This page follows a minibinder designed against the Peptidase A2 domain-containing protein from Bacillota, a member of a family related to the retroviral aspartic proteases. The structures were computed models, and every effect on binding was likewise read from a structure prediction model's view of the interface, not measured at the bench.

Target sequence: MVKLKLKYGLPFCSIKLTYQEKVIALDNVLIDTGSGGTVLKMDKVEEIGITIEPNDTIETISGVGGSEFVYKKKVDLINLGDLSKENFKVEIWVMDYGFDINGIVGMDLLKAVGVVIDLKKMVVGEA

Starting design, 63 residues: NPPTSKDLMLIGKKAFKEVEKRGGNEDDFVKEVEKELEKKGFLKYFFDLLPLFLNFWRQVKSQ

Structure prediction before any mutation:
């Protein structure tokens, strides 16, 4: 079970990533059931060696000011509290919007780990 | 210091948008990337980074 904290009226939590035996905890991660994908801040994940490589998948995200670009990476483990998923593909984005946000957990991860989001108790747990 | 992933993604984005505005091609993109690398003091990495930027262009144009 992981606690949610309201910021700007939206639910934020912490997650943990493992990549090539290195681990980082990311706070200020938005839980967003309106997002299909899980997106992480590029500068934060680079701290554990996640970097763009010549053969990585690049995708375009359409934005108001034109195209935004992400690259995809498979992390070895991603944790939402005690819940986890191995070999999980995430999108990596610059994410420089002036907000203190390090990522967005989308429906792909929420479904894969099988969660209940309790907005009265402000927790995410196992279904 | 070598460029970070953020440096590379922002260079690719800027070069792509500039070339897209004028209807340019892959060769135009490579020239624009070279210019952006030079502006940021990364010109010496151009040859090593070329496969990454060619992949960037080709994947984005195919979408």
């Amino acid at each position: 079970m992981v606690k949610l904290k309201l910021k700007y009226g939206l639910p934020f939590c912490s997650i943990k990533l493992t990549y090539q035996e290195k681990v980082i905890a990311l706070d200020n991660v938005l839980i967003d059931t309106g997002s299909g994908g899980t997106v992480l801040k590029m500068d934060k994940v680079e701290e554990i060696g996640i970097t763009i490589e010549p053969n990585d998948t690049i995708e375009t995200i359409s934005g108001v000011g034109g195209s935004e670009f992400v690259y995809k990476k498979k992390v070895d483990l991603i944790n939402l509290g005690d819940l986890s998923k191995e070999n999980f593909k995430v999108e990596i984005w610059v994410m420089d919007y002036g907000f203190d946000i390090n990522g967005i957990v989308g429906m792909d991860l929420l479904k894969a780990v099988g969660v209940v989001i309790d907005l009265k108790k402000m927790v995410v747990g196992e279904a | 210091n070598p460029p970070t992933s953020k440096d590379l993604m922002l260079i690719g984005k800027k070069a792509f948008k500039e070339v897209e505005k004028r209807g340019g091609n892959e060769d135009d993109f490579v020239k624009e990337v070279e210019k952006e690398l030079e502006k940021k003091g990364f010109l010496k990495y151009f040859f090593d980074l070329l496969p990454l930027f060619l992949n960037f262009w080709r994947q984005v144009k195919s979408q």

The starting design was modelled with two of its helices against the target. On the first helix, the binder's Ser5, Met9, Phe16 and neighbouring residues faced a greasy patch that included the target's Met42, Ile52 and Phe69. Binder lysines 6, 13 and 17 ran alongside, with Lys6 near the target's acidic Asp43 and Asp96, and Lys13 near its Glu68. The third helix placed Leu52, Asn55, Phe56, Gln59 and Val60 along the target stretch from Ile52 to Ile58 and against Phe69. Gln63, at the binder's tail, reached the target's Ile58, Glu59 and Thr60.

## Variant 1: positions 10 and 63

The edits were leucine 10 to histidine and glutamine 63 to asparagine. Leu10, on the first helix, had rested against the target's Val94. Gln63 had hydrogen-bonded through its side chain to Thr60 and to the backbone of Ile58 and Thr60, while lying against Glu59.

Together the edits were expected to hurt badly, so the starting design remained the current lead. His10 kept only a faint touch on Val94, and Asn63 lost its hydrogen bonds. Binder Met9 also came away from the target's Ile52. Asparagine's shorter side chain may explain the loss at the tail, but the two edits were not separated.

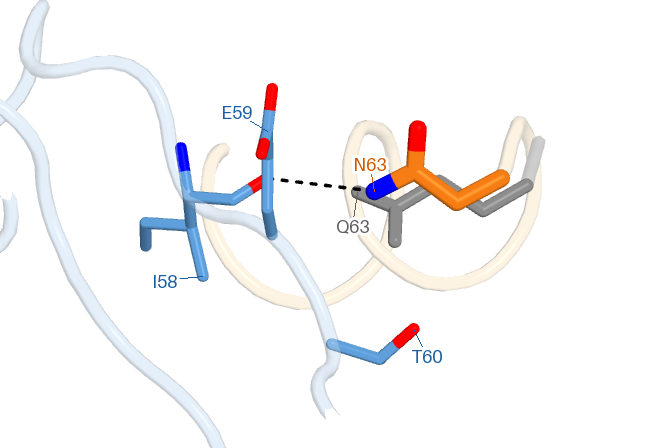
Glutamine 63 to asparagine beside the target's Ile58, Glu59 and Thr60, with the old side chain in gray, the new one in orange and the target in blue. Here and below, any dashes link polar atoms that lie close in one sampled model; a bond that most other predictions lack is treated as absent in the text.

## Variant 2: position 55

Here the only edit was asparagine 55 to serine, on the third helix. Asn55 had lain against the target's Pro54, its side chain hydrogen-bonding to the backbone of Pro54 and Asp56.

The edit was expected to help, and Ser55 entered the current lead. Serine kept the bond to the Pro54 backbone but not the one to Asp56, nor the packing on Pro54. The contacts therefore did not explain the gain.

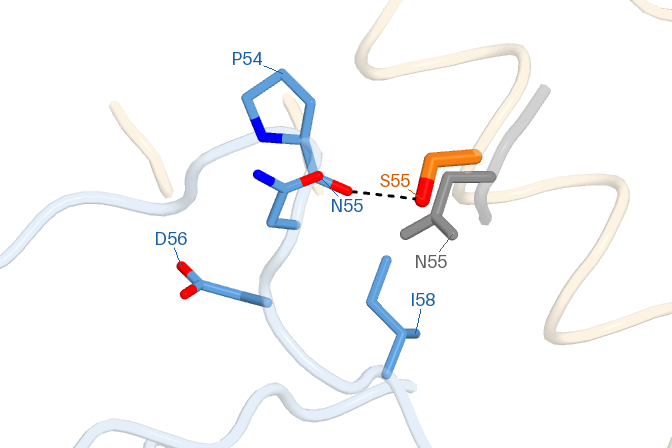
Asparagine 55 to serine near the target's Pro54, Asn55, Asp56 and Ile58.

## Variant 3: position 6

Lysine 6 to methionine was tried alone. On the first helix, Lys6 had formed salt bridges with the target's Asp43 and Asp96 and had also packed against Asp43 and Val94.

This was expected to hurt badly, and Lys6 stayed. Met6 still leaned on Val94, but both salt bridges were gone. The likely reason was charge: methionine has none to offer two aspartates.

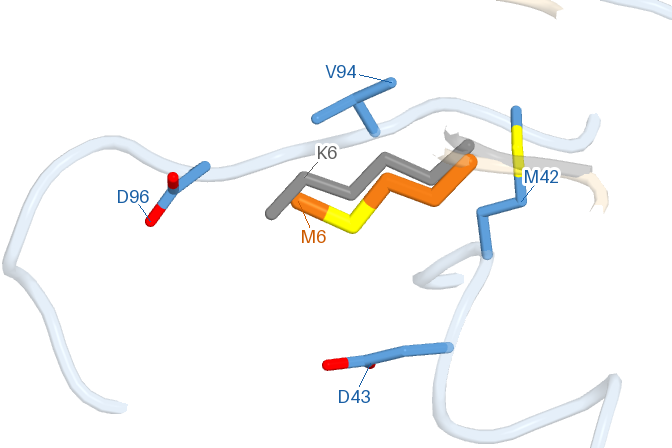
Lysine 6 to methionine among the target's Met42, Asp43, Val94 and Asp96.

## Variant 4: positions 13, 16 and 56

Three edits came together: lysine 13 to arginine, phenylalanine 16 to isoleucine and phenylalanine 56 to leucine. All three old side chains had packed on the target's Phe69, and Phe56 had also covered Ile58.

A large loss was expected, and the current lead was unchanged. The model could no longer place the binder on the target with confidence, so there were no new contacts to trust. Two aromatic rings had been removed from around Phe69 at once, which may have mattered, though no single edit could be blamed.

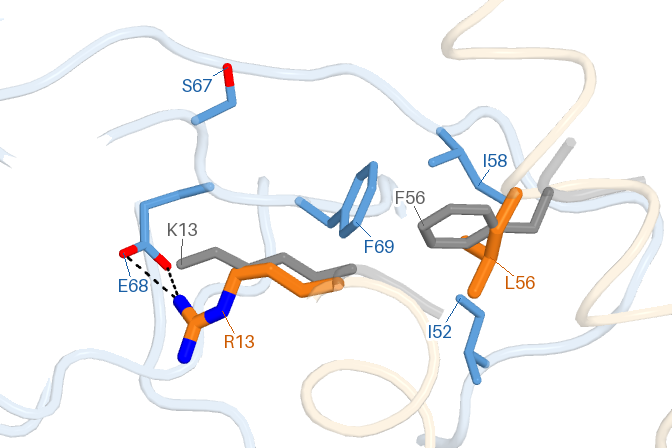
Lysine 13 to arginine and phenylalanine 56 to leucine, with the target's Ile52, Ile58, Ser67, Glu68 and Phe69.

## Variant 5: position 60

Valine 60 to alanine was the sole edit. Val60, near the end of the third helix, had packed on the target's Phe69.

On its own, the edit was expected to hurt, and valine was kept. Ala60 still met Phe69, and the binder's Gln59 gained packing on Ile58, while Lys6 lost its packing on Asp43. Alanine's smaller side chain may have covered less of Phe69.

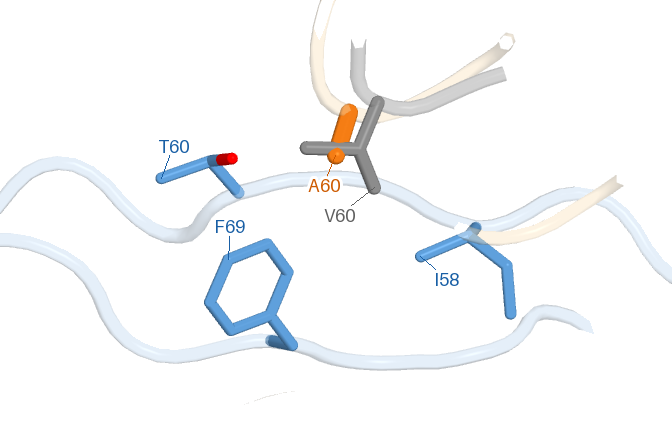
Valine 60 to alanine facing the target's Ile58, Thr60 and Phe69.

## Variant 6: positions 8, 52 and 56

This variant combined leucine 8 to methionine, leucine 52 to lysine and phenylalanine 56 to tryptophan. Leu8 had made only slight contact with the target's Ile52. Leu52 had packed against Ile52, Glu53 and Pro54, and Phe56 against Ile58 and Phe69.

The combination was expected to hurt badly and was dropped. Again the binder had no reliable placement. A charged lysine where leucine had met Ile52 and Pro54 was one plausible cause, but the larger ring at position 56 could not be ruled out.

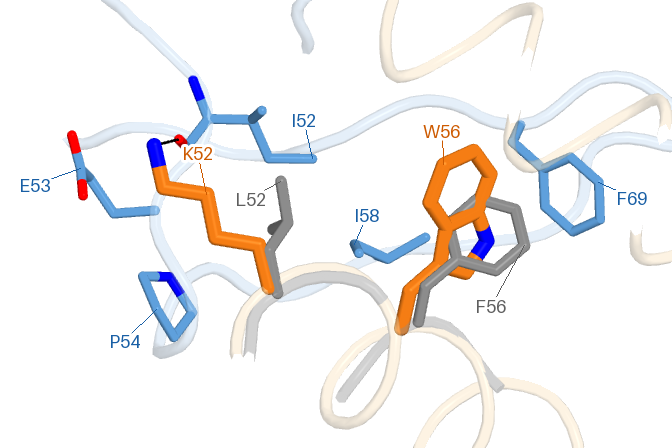
Leucine 52 to lysine and phenylalanine 56 to tryptophan near the target's Ile52, Glu53, Pro54, Ile58 and Phe69.

## Variant 7: positions 25, 47 and 55

The edits were asparagine 25 to aspartate, phenylalanine 47 to lysine and serine 55 to asparagine, the last restoring the starting residue. Neither Asn25, in a loop, nor Phe47, on the third helix, had held a steady contact with the target. Ser55 had hydrogen-bonded to the backbone of Pro54.

The set was expected to help, and all three edits joined the current lead. Asn55 regained its bond to the Asp56 backbone and its packing on Pro54, while Asp25 and Lys47 still touched nothing steadily. The recovered contacts may have contributed, but serine had fared better than asparagine in variant 2, so the gain could not be assigned to position 55.

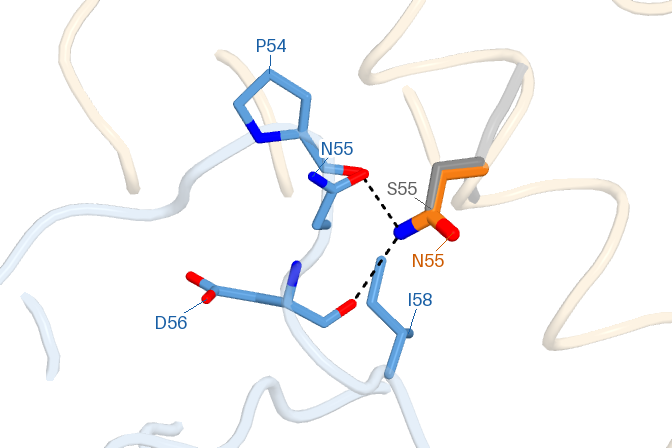
Serine 55 to asparagine near the target's Pro54, Asn55, Asp56 and Ile58.

## Variant 8: positions 55 and 59

Asparagine 55 to isoleucine was paired with glutamine 59 to lysine. Asn55 had bonded to the backbone of Pro54 and Asp56 and packed on Pro54. Gln59, one turn along the helix, had bonded to the backbone of Asp56 and Ile58 and packed on Thr57.

The pair was expected to hurt severely, and neither edit was kept. The binder lost its confident placement. Isoleucine's side chain cannot hydrogen-bond, a likely handicap beside exposed backbone, though the lysine's share remained unknown.

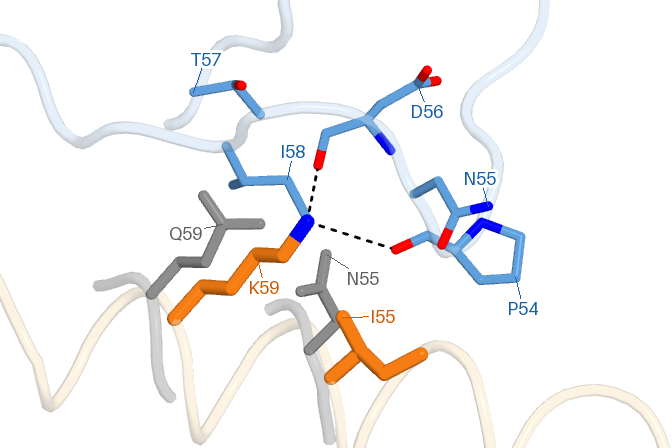
Glutamine 59 to lysine and asparagine 55 to isoleucine beside the target's Pro54, Asn55, Asp56, Thr57 and Ile58.

## Variant 9: positions 12 and 60

Glycine 12 to alanine was joined with valine 60 to alanine. Gly12, on the first helix, had made no steady target contact; Val60 had packed on the target's Phe69.

This time the outcome was expected to help, and both alanines entered the current lead. Ala60 still packed on Phe69, Lys6 packed on Asp43 again, and Gln59 added Ile58. Ala12 itself touched nothing steadily. Alanine generally favours a helix more than glycine does, so a steadier first helix was a possible reason, but glycine 12 to alanine was never tested alone.

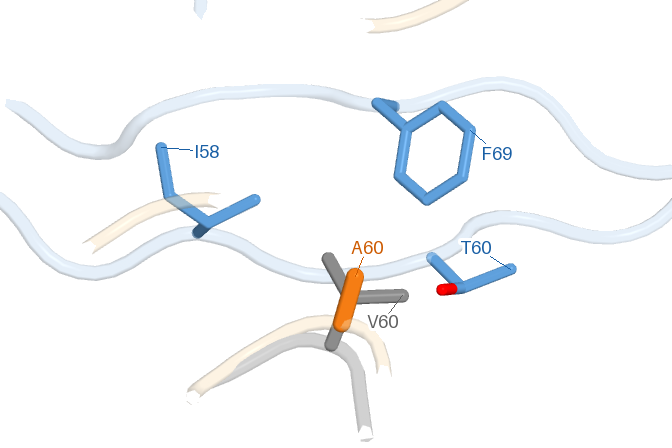
Valine 60 to alanine facing the target's Ile58, Thr60 and Phe69.

## Variant 10: positions 4, 52 and 60

Threonine 4 to aspartate, leucine 52 to phenylalanine and alanine 60 to glycine were made together. Thr4 had only grazed the target's Glu46, Leu52 had packed on Ile52 and Pro54, and Ala60 on Phe69.

The result was expected to hurt badly, leaving the current lead in place. Phe52 held the same two neighbours, but Asp4 sat near Glu46 and Gly60 scarcely reached Phe69. Repulsion between like charges and the missing side chain at position 60 were both possible causes.

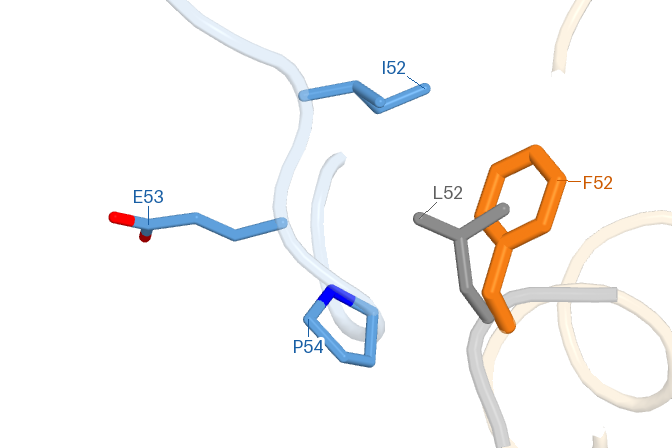
Leucine 52 to phenylalanine against the target's Ile52, Glu53 and Pro54.

## Variant 11: positions 5, 17 and 63

The edits were serine 5 to asparagine, lysine 17 to leucine and glutamine 63 to phenylalanine. Ser5 had packed on the target's Met42 and Ile52, with its backbone bonded to Glu46 and its side chain to the Ile52 backbone. Lys17 had bonded to the backbone of Ser67, and Gln63 to Thr60 and the backbone of Ile58 and Thr60.

A large loss was expected, and none of the edits was carried forward. Asn5 kept its hydrogen bonds and added one to the Ile50 backbone. Leu17 lost steady contact, while Phe63 packed on Glu59 and Thr60 without hydrogen bonds. Replacing two polar side chains with greasy ones probably cost more than Asn5 gained.

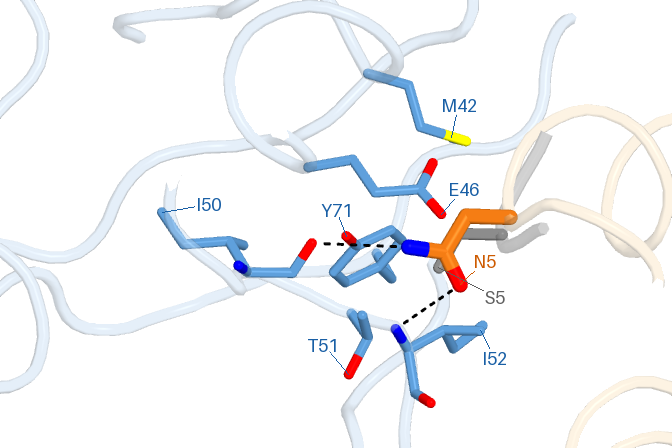
Serine 5 to asparagine among the target's Met42, Glu46, Ile50, Thr51, Ile52 and Tyr71.

## Variant 12: positions 9 and 56

Methionine 9 to isoleucine was combined with phenylalanine 56 to leucine. Met9 had packed on the target's Met42, Ile52, Phe69 and Val70, and Phe56 on Ile58 and Phe69.

The pair was expected to hurt, so Met9 and Phe56 remained. Most direct packing survived, although Ile9 lost Val70. Elsewhere, Leu10 left Val94 and Lys17 lost its bond to Ser67. Leucine's lack of an aromatic ring may have weakened the fit to Phe69, but the edits were not separated.

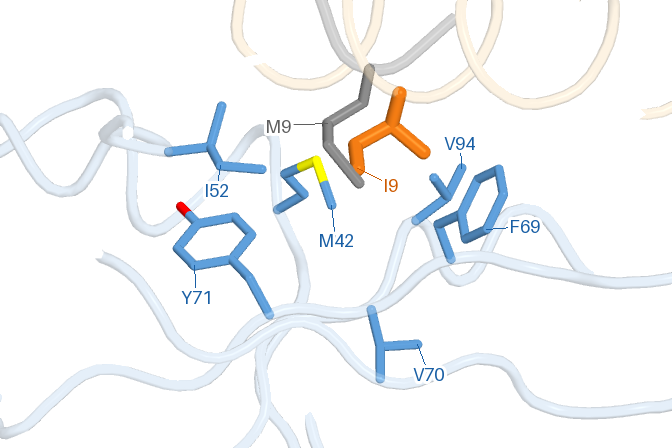
Methionine 9 to isoleucine near the target's Met42, Ile52, Phe69, Val70, Tyr71 and Val94.

## Variant 13: position 51

Proline 51 to methionine stood alone. Pro51, on the third helix, had made only marginal contact with the target's Pro54.

The edit was expected to hurt, and proline was retained. Met51 touched Pro54 no better, while nearby Asn55 lost its packing there and its bond to the Asp56 backbone. The harm seemed to be indirect, through Asn55.

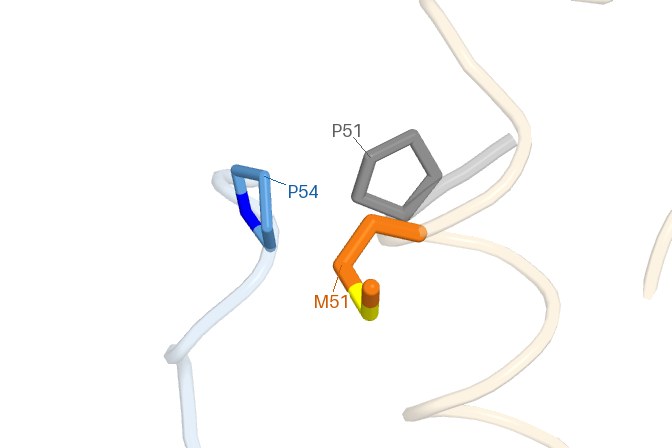
Proline 51 to methionine beside the target's Pro54.

## Variant 14: positions 8 and 10

Leucines 8 and 10 were both changed to isoleucine. Leu8 had brushed the target's Ile52, and Leu10 had packed on Val94.

No real change was expected, and the current lead kept its leucines. Ile8 packed more firmly on Ile52 while Ile10 nearly lost Val94, so one shift may have offset the other.

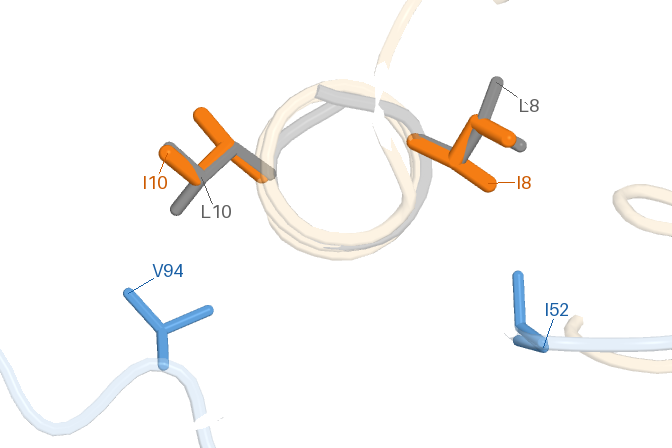
Leucine 8 to isoleucine and leucine 10 to isoleucine near the target's Ile52 and Val94.

## Variant 15: positions 6 and 52

Lysine 6 to arginine came with leucine 52 to tyrosine. Lys6 had bridged to the target's Asp43 and Asp96 and packed on Asp43 and Val94; Leu52 had packed on Ile52 and Pro54.

The combination was expected to hurt and was set aside. Arg6 preserved both salt bridges, as its positive charge would suggest, but not the packing on Asp43. Tyr52 lost Pro54, a possible reason for the decline.

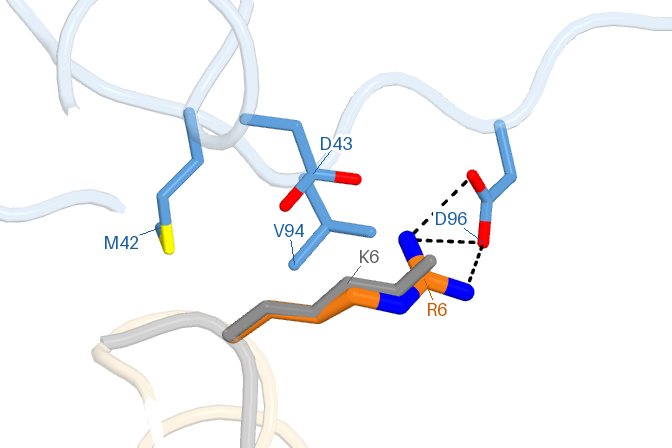
Lysine 6 to arginine among the target's Met42, Asp43, Val94 and Asp96.

## Variant 16: positions 5 and 9

Serine 5 to proline was paired with methionine 9 to phenylalanine. Ser5 had packed on the target's Met42 and Ile52 and bonded to Glu46 and the Ile52 backbone. Met9 had covered Met42, Ile52, Phe69 and Val70.

The pair was expected to hurt badly, and the current lead stood. Phe9 kept all its neighbours and added Tyr71, but Pro5 lost both hydrogen bonds and its packing on Met42 and Ile52. Proline has no hydroxyl to replace serine's, which probably contributed.

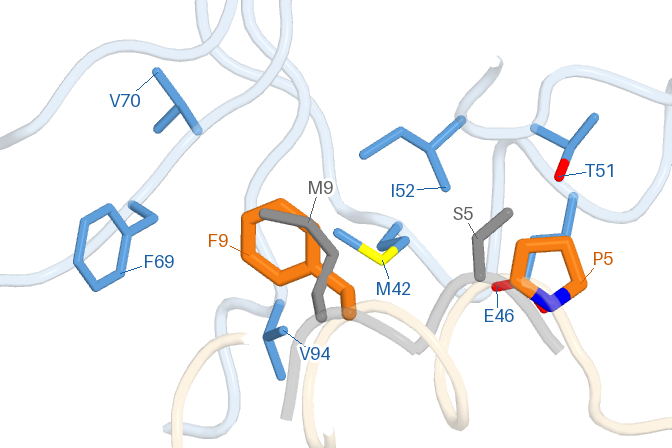
Methionine 9 to phenylalanine and serine 5 to proline near the target's Met42, Glu46, Thr51, Ile52, Phe69, Val70 and Val94.

## The final design

The best design overall was the one set by variant 9. It differed from the start by Ala12, Asp25, Lys47 and Ala60, with Asn55 as it began, and was predicted to be far better than the start.

Final design: NPPTSKDLMLIAKKAFKEVEKRGGDEDDFVKEVEKELEKKGFLKYFKDLLPLFLNFWRQAKSQ

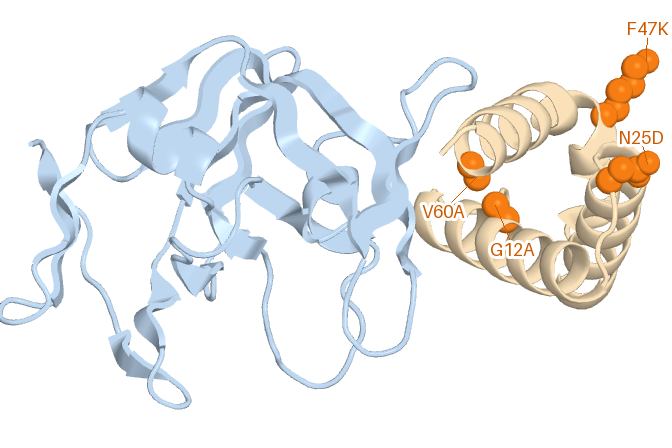
The whole final complex, with the target in pale blue, the binder in pale orange and the side chains that differ from the start as orange spheres.

## What this target wants from a binder

The predictions favoured a positive charge at binder position 6, facing the target's Asp43 and Asp96. Losing it in methionine was clearly harmful; arginine kept the bridges, but its own effect was hidden by a second edit. Around the target's Met42, Ile52 and Phe69, they favoured greasy side chains: methionine at 9, leucine at 52, and phenylalanine at 16 and 56. The alternatives tried there all came in losing combinations, so these preferences were likely rather than proven.

Along the target's Pro54 to Thr60, the predictions favoured side chains that could hydrogen-bond to backbone: asparagine or serine at 55, and glutamine at 59 and 63. Serine at 5 and lysine at 17 played similar roles near Ile52 and Ser67. Position 60 called for a small greasy residue, with the choice between valine and alanine depending on the rest of the design.

The modelled results advised against giving up the charge at position 6 and against changing Pro51 to methionine. With less certainty, they also advised against adding negative charge near Glu46 or greasy side chains where the backbone needed a polar partner. Some gains came with edits that touched nothing on the target, so contacts alone did not tell the whole story.